Mutating a minibinder against a thaumarchaeote restriction endonuclease

The target is a restriction endonuclease from a Marine Group I thaumarchaeote.

Target sequence: MKEEQLFDPMIAYLEKEGYSILEQHRGHEHGTDIVATKDGHKFLLELKGDPSDIAWFGALIYQIMKNIDGTSSDKYILVVSENYRKYAARCRFPLQKLSIMVYIVNENGVELFF

Starting binder sequence: NEEEEEEEEEEELEEFIEELEEEGKTKKARTLRFLLKIKKELFKEIRKSPPGSKKAEILKAQLEVINILIEEYKNQ

Co-folded model of the target and the binder:
């Protein structure tokens, strides 16, 4: 699934799970791809779709990690297409240390991977 | 020590990248150079951080992610 195709399933999932969508930035728009709130917490979501590329996965994680300084209460979510599953799986342990949640979006829906 | 080990890893990776460039594997070399740049920046920030701090632990987890991706891509 291309990145643009991830948005609508993910937004529908978030709304069903009780999130409120504050912002979304599609295509070449600047800013965090999706900003949402739930239970008084702000969630910053970065979406990446096909083609899968390990350099893009690394750049995506680096962009998120630069904002984690230990002083913010913001929460971070990666939303990736099925073809990124293998890279997310390889990085599970350190990503969990960073409290980064990972969702996978495919033809069957949205899966909380960890 | 950790600084010497990191410098050694960075030099070995740089040499690997130079070999790729000589072999004409430009895309793979460019990707690894990008990851190496991140690796260097992360280690630099670790050195600036108080040892054992939460900031240092966060940066070390970030470096662990980057090192995993470097190894995964080297073997593709």

All structures described here, and every gain, loss or lack of change in binding, are computational estimates rather than measurements.

Round 1 makes the binder mutations I66F+E72P. I66 grazes target G58, while E72 rests on target I54 and forms a salt bridge with R90. With these mutations, predicted binding stays about the same, and the parent sequence is kept. F66 settles onto target G58 and P72 only brushes R90, so a gain may offset a loss.

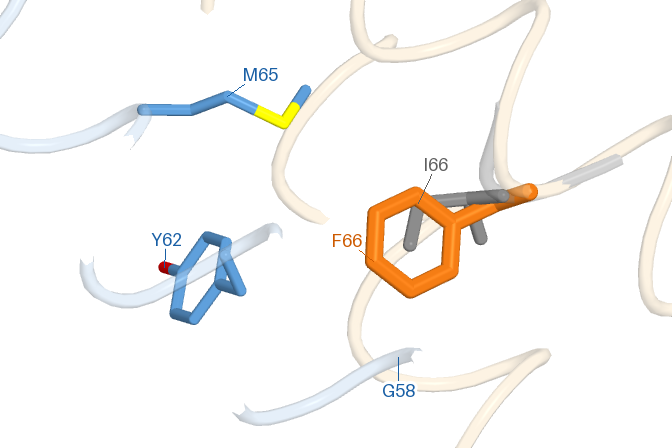
Binder I66F near target G58, Y62 and M65, with the old side chain gray, the new one orange and target residues blue. The close-ups each come from a single predicted structure, whose polar contacts are dashed; the description keeps to bonds found in a majority of the models.

Round 2 is I58N+V65Y, in binder helix 3. I58 contacts target I68 and L98, and V65 sits among target I61, C91, P94 and L95. Set against the parent sequence, the variant's computed binding is far inferior. No reliable bound structure emerges. Tyrosine may be too large for this hydrophobic pocket, and asparagine too polar for its neighbors.

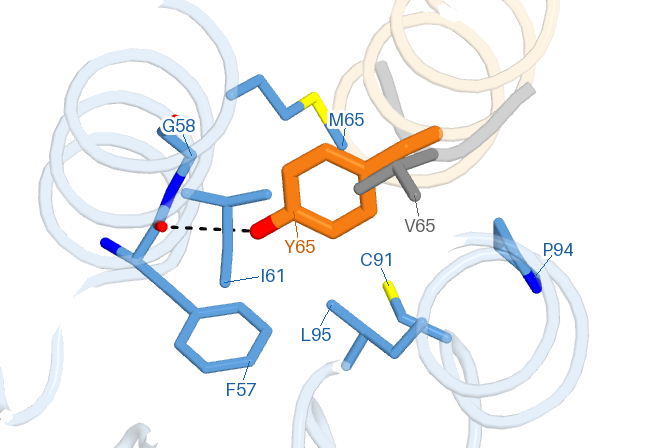
Binder V65Y with target I61, C91, P94 and L95.

Round 3 is E64Q+V65G. Binder E64 lies on target P94 and pairs with K97, beside the pocket holding binder V65. The variant is predicted to come out far behind the parent sequence. Its placement is uncertain, but glutamine lacks the charge for a salt bridge, and glycine may both empty the pocket and loosen the helix.

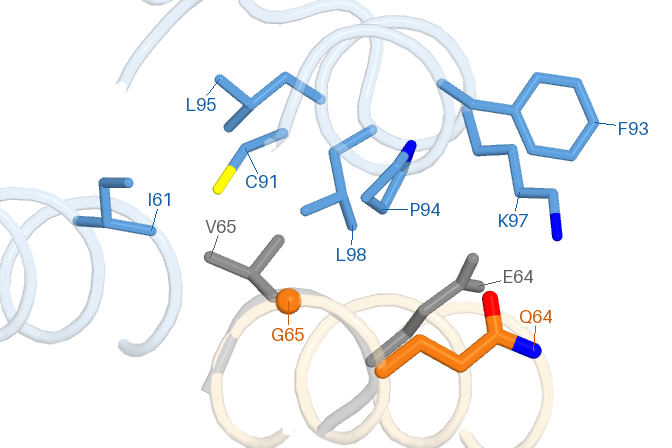
Binder E64Q+V65G laid onto the earlier design's pose, near target I61, C91, P94 and K97.

Round 4 is I68N+L69D+E72Y. Binder I68 touches target R90, C91 and P94, L69 touches target I54, F57 and C91, and E72 pairs with target R90. In the model, these mutations make the binder far less sticky. The new contacts cannot be assigned, though burying aspartate among nonpolar residues is a plausible cost.

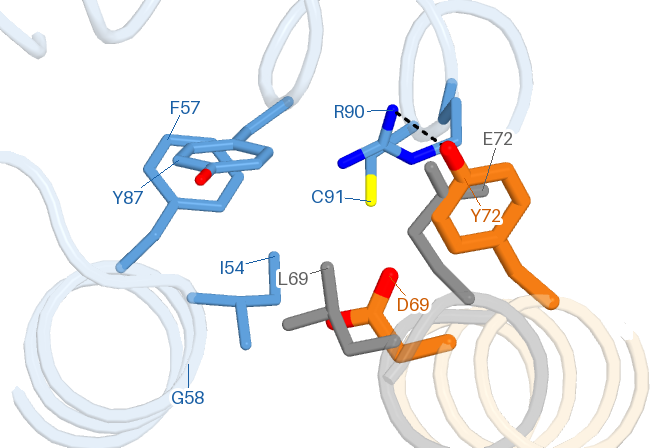
Binder L69D+E72Y with target I54, F57, R90 and C91.

Round 5 is F34Y+Q62M+E72K. Binder F34 rests on target A59, Q62 contacts target L98 and hydrogen-bonds to the M65 backbone, and E72 pairs with target R90. With the parent sequence as baseline, predicted affinity falls. The bound arrangement is unresolved. Methionine cannot keep that hydrogen bond, and lysine may repel target R90.

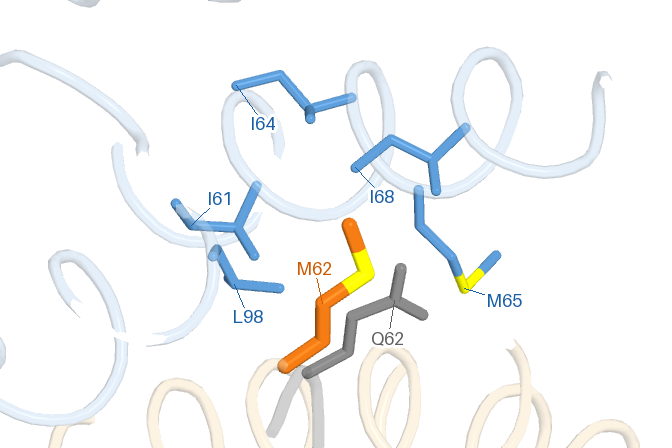
Binder Q62M with target I61, M65, I68 and L98.

Round 6 is K27N+E64L. Binder K27 has no lasting target contact, while E64 meets target P94 and K97. If both mutations are introduced, binding is expected to weaken. N27 stays unengaged, and L64 lies against target F93 and P94. Nearby packing shifts toward target M65, and binder L42 leaves target Y62. The added hydrophobic contact probably fails to repay the lost salt bridge.

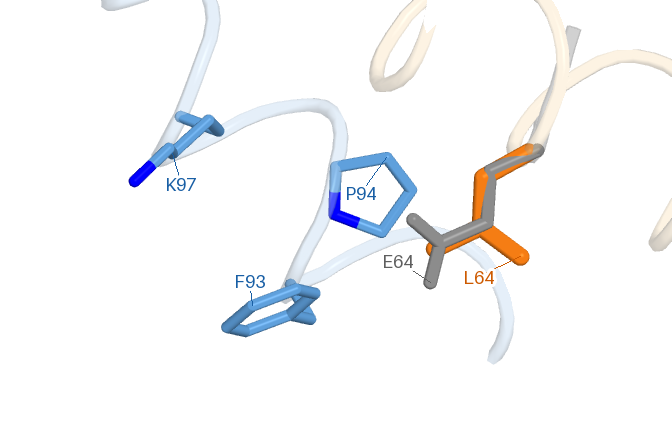
Binder E64L with target F93, P94 and K97.

Round 7 is E64F+E72Y, replacing the binder glutamates that pair with target K97 and R90. Compared with the parent sequence, modelled binding is far poorer. The variant finds no dependable position on the target, possibly because both salt bridges vanish together.

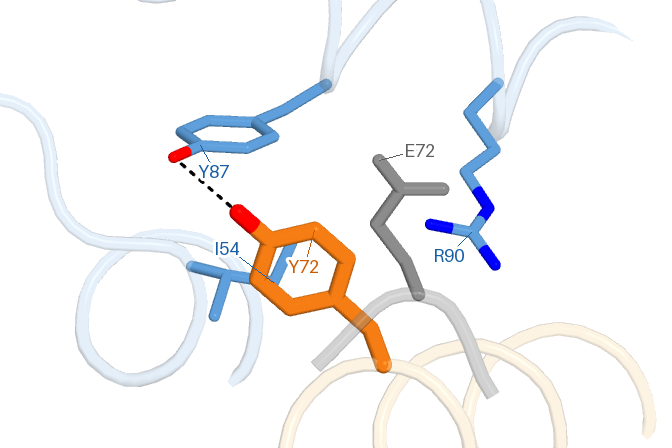
Binder E72Y with target I54, Y87 and R90.

Round 8 is L59A+Q62T. Binder L59 makes no persistent target contact, while Q62 touches target M65 and L98 and bonds to the M65 backbone. The prediction puts this variant far ahead, and it becomes the parent sequence. A59 remains off the interface, T62 meets target M65 without the hydrogen bond, and binder L69 gains target Y87. Smaller side chains may let the helix seat better, although neither mutation is tested alone.

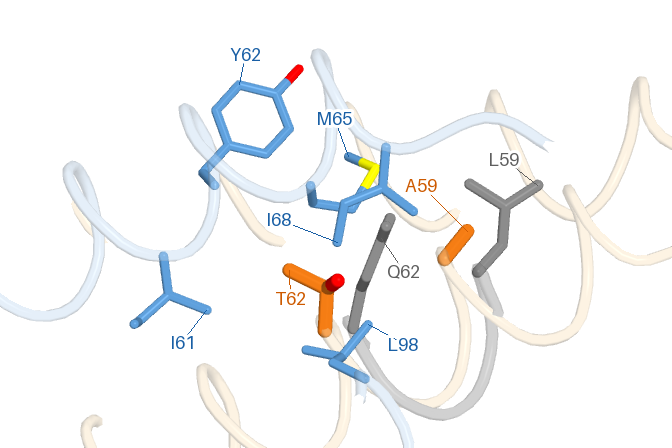
Binder L59A+Q62T with target I61, Y62, M65 and L98.

Round 9 is F34Y+L69R. Binder F34 now covers target A55 and A59, and L69 sits among target I54, F57, Y87 and C91. The pair renders the modelled binder far less sticky. No trustworthy complex results. As with aspartate earlier, a charge at binder position 69 probably suits this nonpolar patch badly.

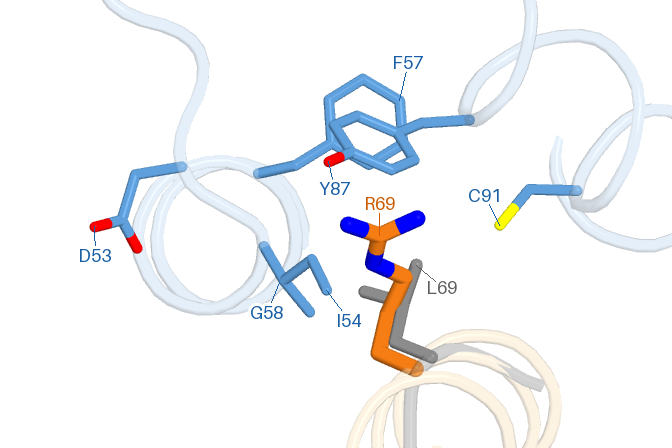
Binder L69R with target I54, F57, Y87 and C91.

Round 10 is E64Q+V65F+L69M. Binder E64 pairs with target K97, while V65 and L69 fill adjoining sites around target C91. Relative to the parent sequence, computed affinity drops sharply. The geometry is too uncertain to read, but crowding by phenylalanine and the missing charge are both candidates.

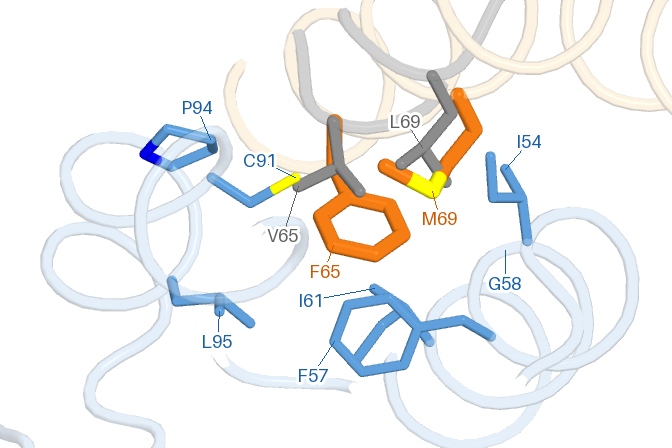
Binder V65F+L69M with target F57, I61, C91 and P94.

Round 11 is L35V+I38V, in binder helix 2. L35 touches target A55, and I38 touches target A59 and Y62. With both shortened, binding is predicted to weaken greatly. V35 only skims target I54 and A55, and V38 keeps just target Y62. Binder E72 also leaves target I54. Thinner packing seems to outweigh a new hydrogen bond from binder Q76 to target Y87.

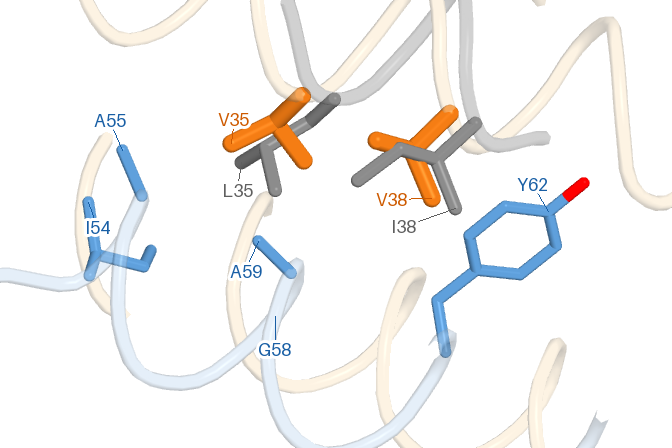
Binder L35V+I38V with target I54, A55, A59 and Y62.

Round 12 is I58L+V65A. Binder I58 contacts target M65, I68 and L98, and V65 contacts target I61, C91, P94 and L95. Against the parent sequence, computed binding is superior, and both mutations are carried forward. L58 keeps the same partners, while A65 retains only target C91 and P94. The contacts do not explain the gain, though alanine may ease a tight fit while favoring the helix.

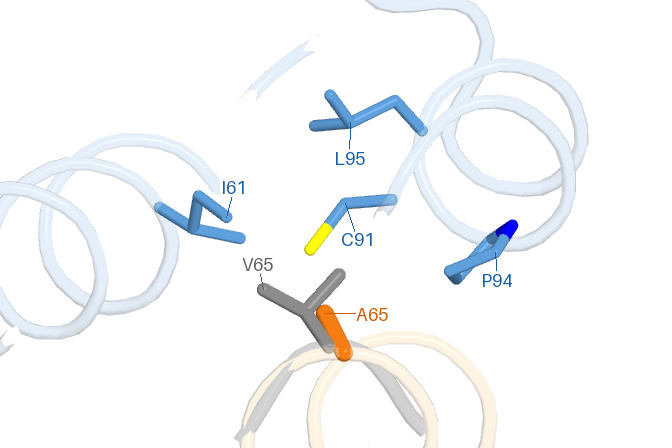
Binder V65A with target I61, C91, P94 and L95.

Round 13 is I38R+L58D+A59G. Binder I38 lies on target A59 and Y62, L58 meets target M65, I68 and L98, and binder A59 grazes target M65. The variant is expected to finish far behind the parent sequence. R38 keeps only target Y62, D58 keeps only target L98, and G59 stays marginal. Charges in hydrophobic sites likely cost more than a new salt bridge between binder E45 and target K66 returns.

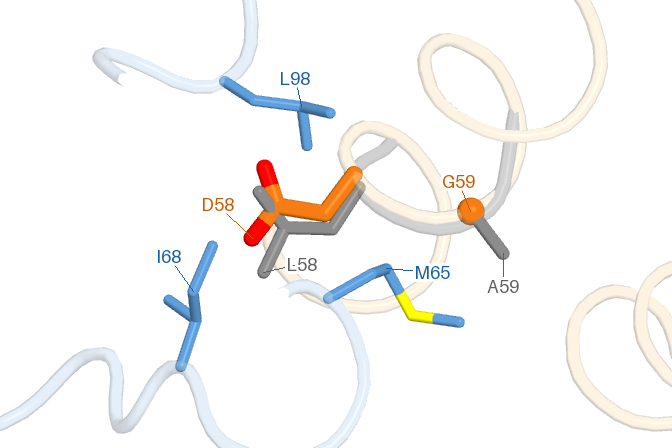
Binder L58D+A59G with target M65, I68 and L98.

Round 14 is A65M+Y73K. Binder A65 touches target C91 and P94, and Y73 touches target I54. The mutations leave the binder less sticky in the prediction. Binder M65 reaches target I61 and L95 as well, and K73 keeps target I54, but binder A61, T62 and I68 lose target K97, Y62 and P94, respectively. Methionine may prop the helix away from the surface.

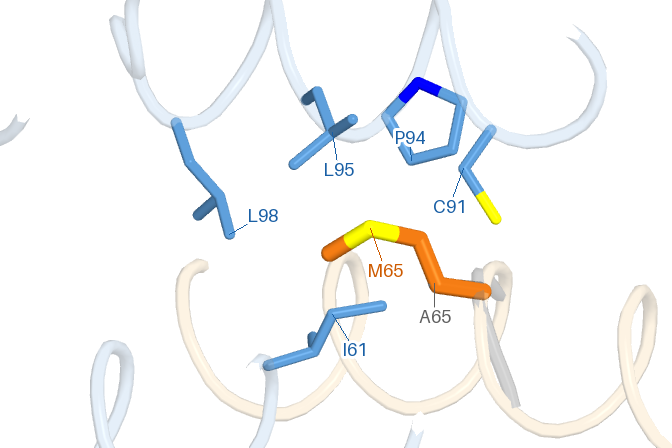
Binder A65M with target I61, C91, P94 and L95.

Round 15 is L35M+I38L+E72R. Binder L35 contacts target A55, I38 contacts target A59 and Y62, and E72 pairs with target R90. Taking the parent sequence as baseline, the mutations lower predicted affinity. M35 and L38 keep their partners. R72 lies along target I54, Y87 and R90, but its positive charge sits near target K86 and R90, suggesting repulsion.

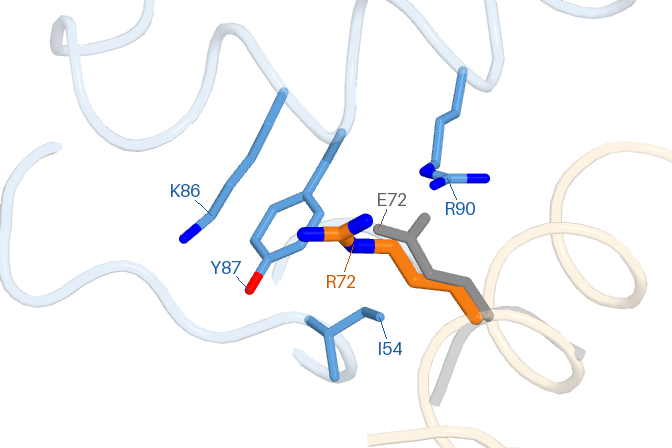
Binder E72R with target I54, K86, Y87 and R90.

Round 16 is L42F+Y73F. Binder L42 rests on target Y62, and Y73 on target I54. If these mutations are made, modelled binding weakens substantially. Both contacts survive and F42 adds target M65, yet binder T62 loses target Y62 and A65 loses target C91. Extra bulk at position 42 may disturb the seating of the neighboring helix.

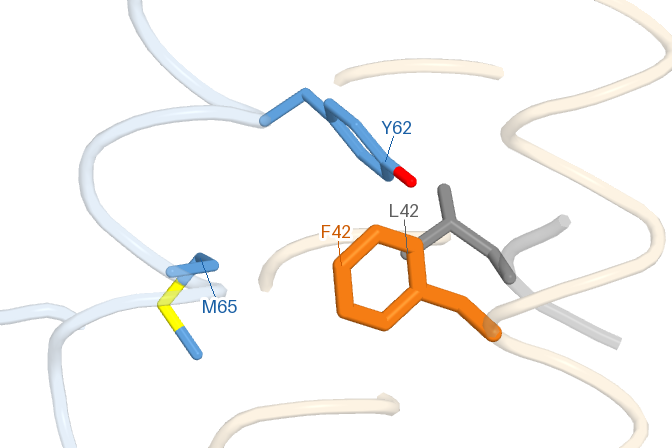
Binder L42F with target Y62 and M65.

Round 17 is L35P+E72L. Binder L35 touches target A55, and E72 pairs with target R90. Beside the parent sequence, the variant's predicted binding is inferior. P35 scarcely reaches target A55, L72 touches target R90 without a charge pair, and binder T62 loses target I61. Proline may also distort helix 2.

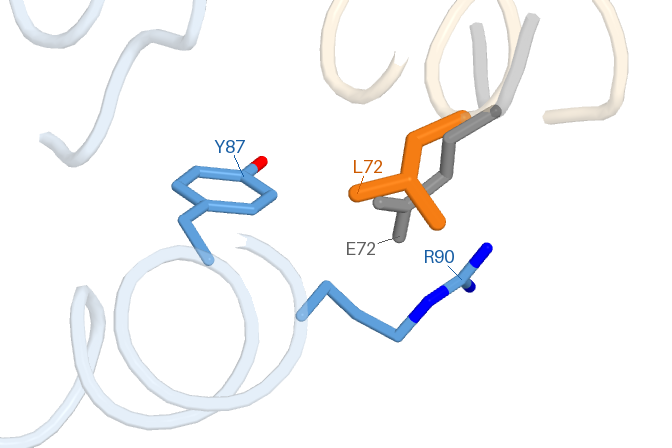
Binder E72L with target Y87 and R90.

Round 18 is F34M+E41A+Y73A. Binder F34 covers target A55 and A59, E41 grazes target Y62, and Y73 touches target I54. The variant is predicted to come out ahead of the parent sequence and replaces it. M34 meets target A55 and W56, A41 settles on target Y62, and A73 keeps target I54. Binder E45 pairs with target K66, and E72 and Q76 engage target Y87, although T62 loses target I61. Less bulk may allow a closer fit, but the credit cannot be divided.

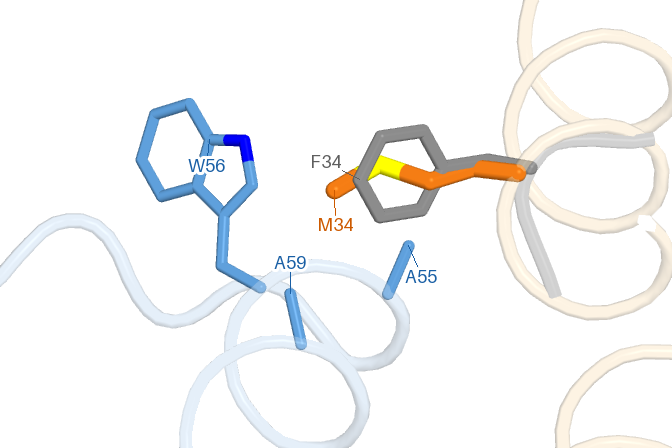
Binder F34M with target A55, W56 and A59.

The best design overall carries F34M+E41A+I58L+L59A+Q62T+V65A+Y73A. It is predicted to bind far better than the start, with a confidently modelled interface.

Final binder sequence: NEEEEEEEEEEELEEFIEELEEEGKTKKARTLRMLLKIKKALFKEIRKSPPGSKKAELAKATLEAINILIEEAKNQ

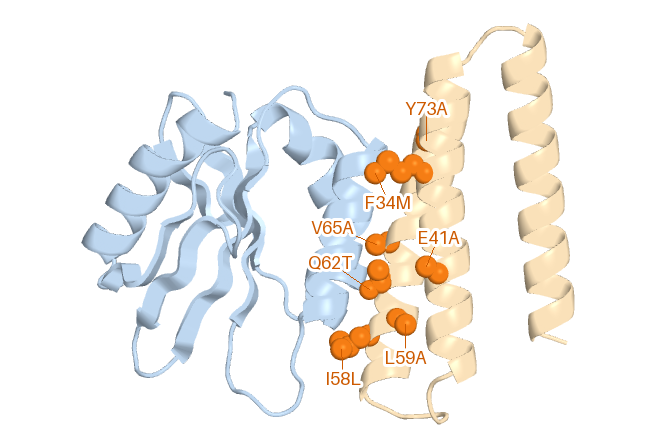
The final complex, with the target pale blue, the binder pale orange and side chains that differ from the start as orange spheres.

The predictions favor a hydrophobic face spread over two binder helices. On helix 2, M34, L35, I38 and L42 cover target A55, W56, A59 and Y62. On helix 3, L58 meets target M65, I68 and L98, while binder I68 and L69 cover the patch around target F57, C91 and P94. Small residues are favored among and beside these, with alanine at binder positions 41, 59, 65 and 73 and threonine at 62. At the edges, binder E45, E64 and E72 complement target K66, K97 and R90, and binder Q76 hydrogen-bonds to target Y87.

The predictions disfavor variants with charges at binder positions 38, 58 or 69, a bulky residue or glycine at 65, phenylalanine at 42, shorter side chains at 35 and 38, a neutral residue at 64 or a positive one at 72. Because every round combines mutations, each of these single-position preferences remains an inference.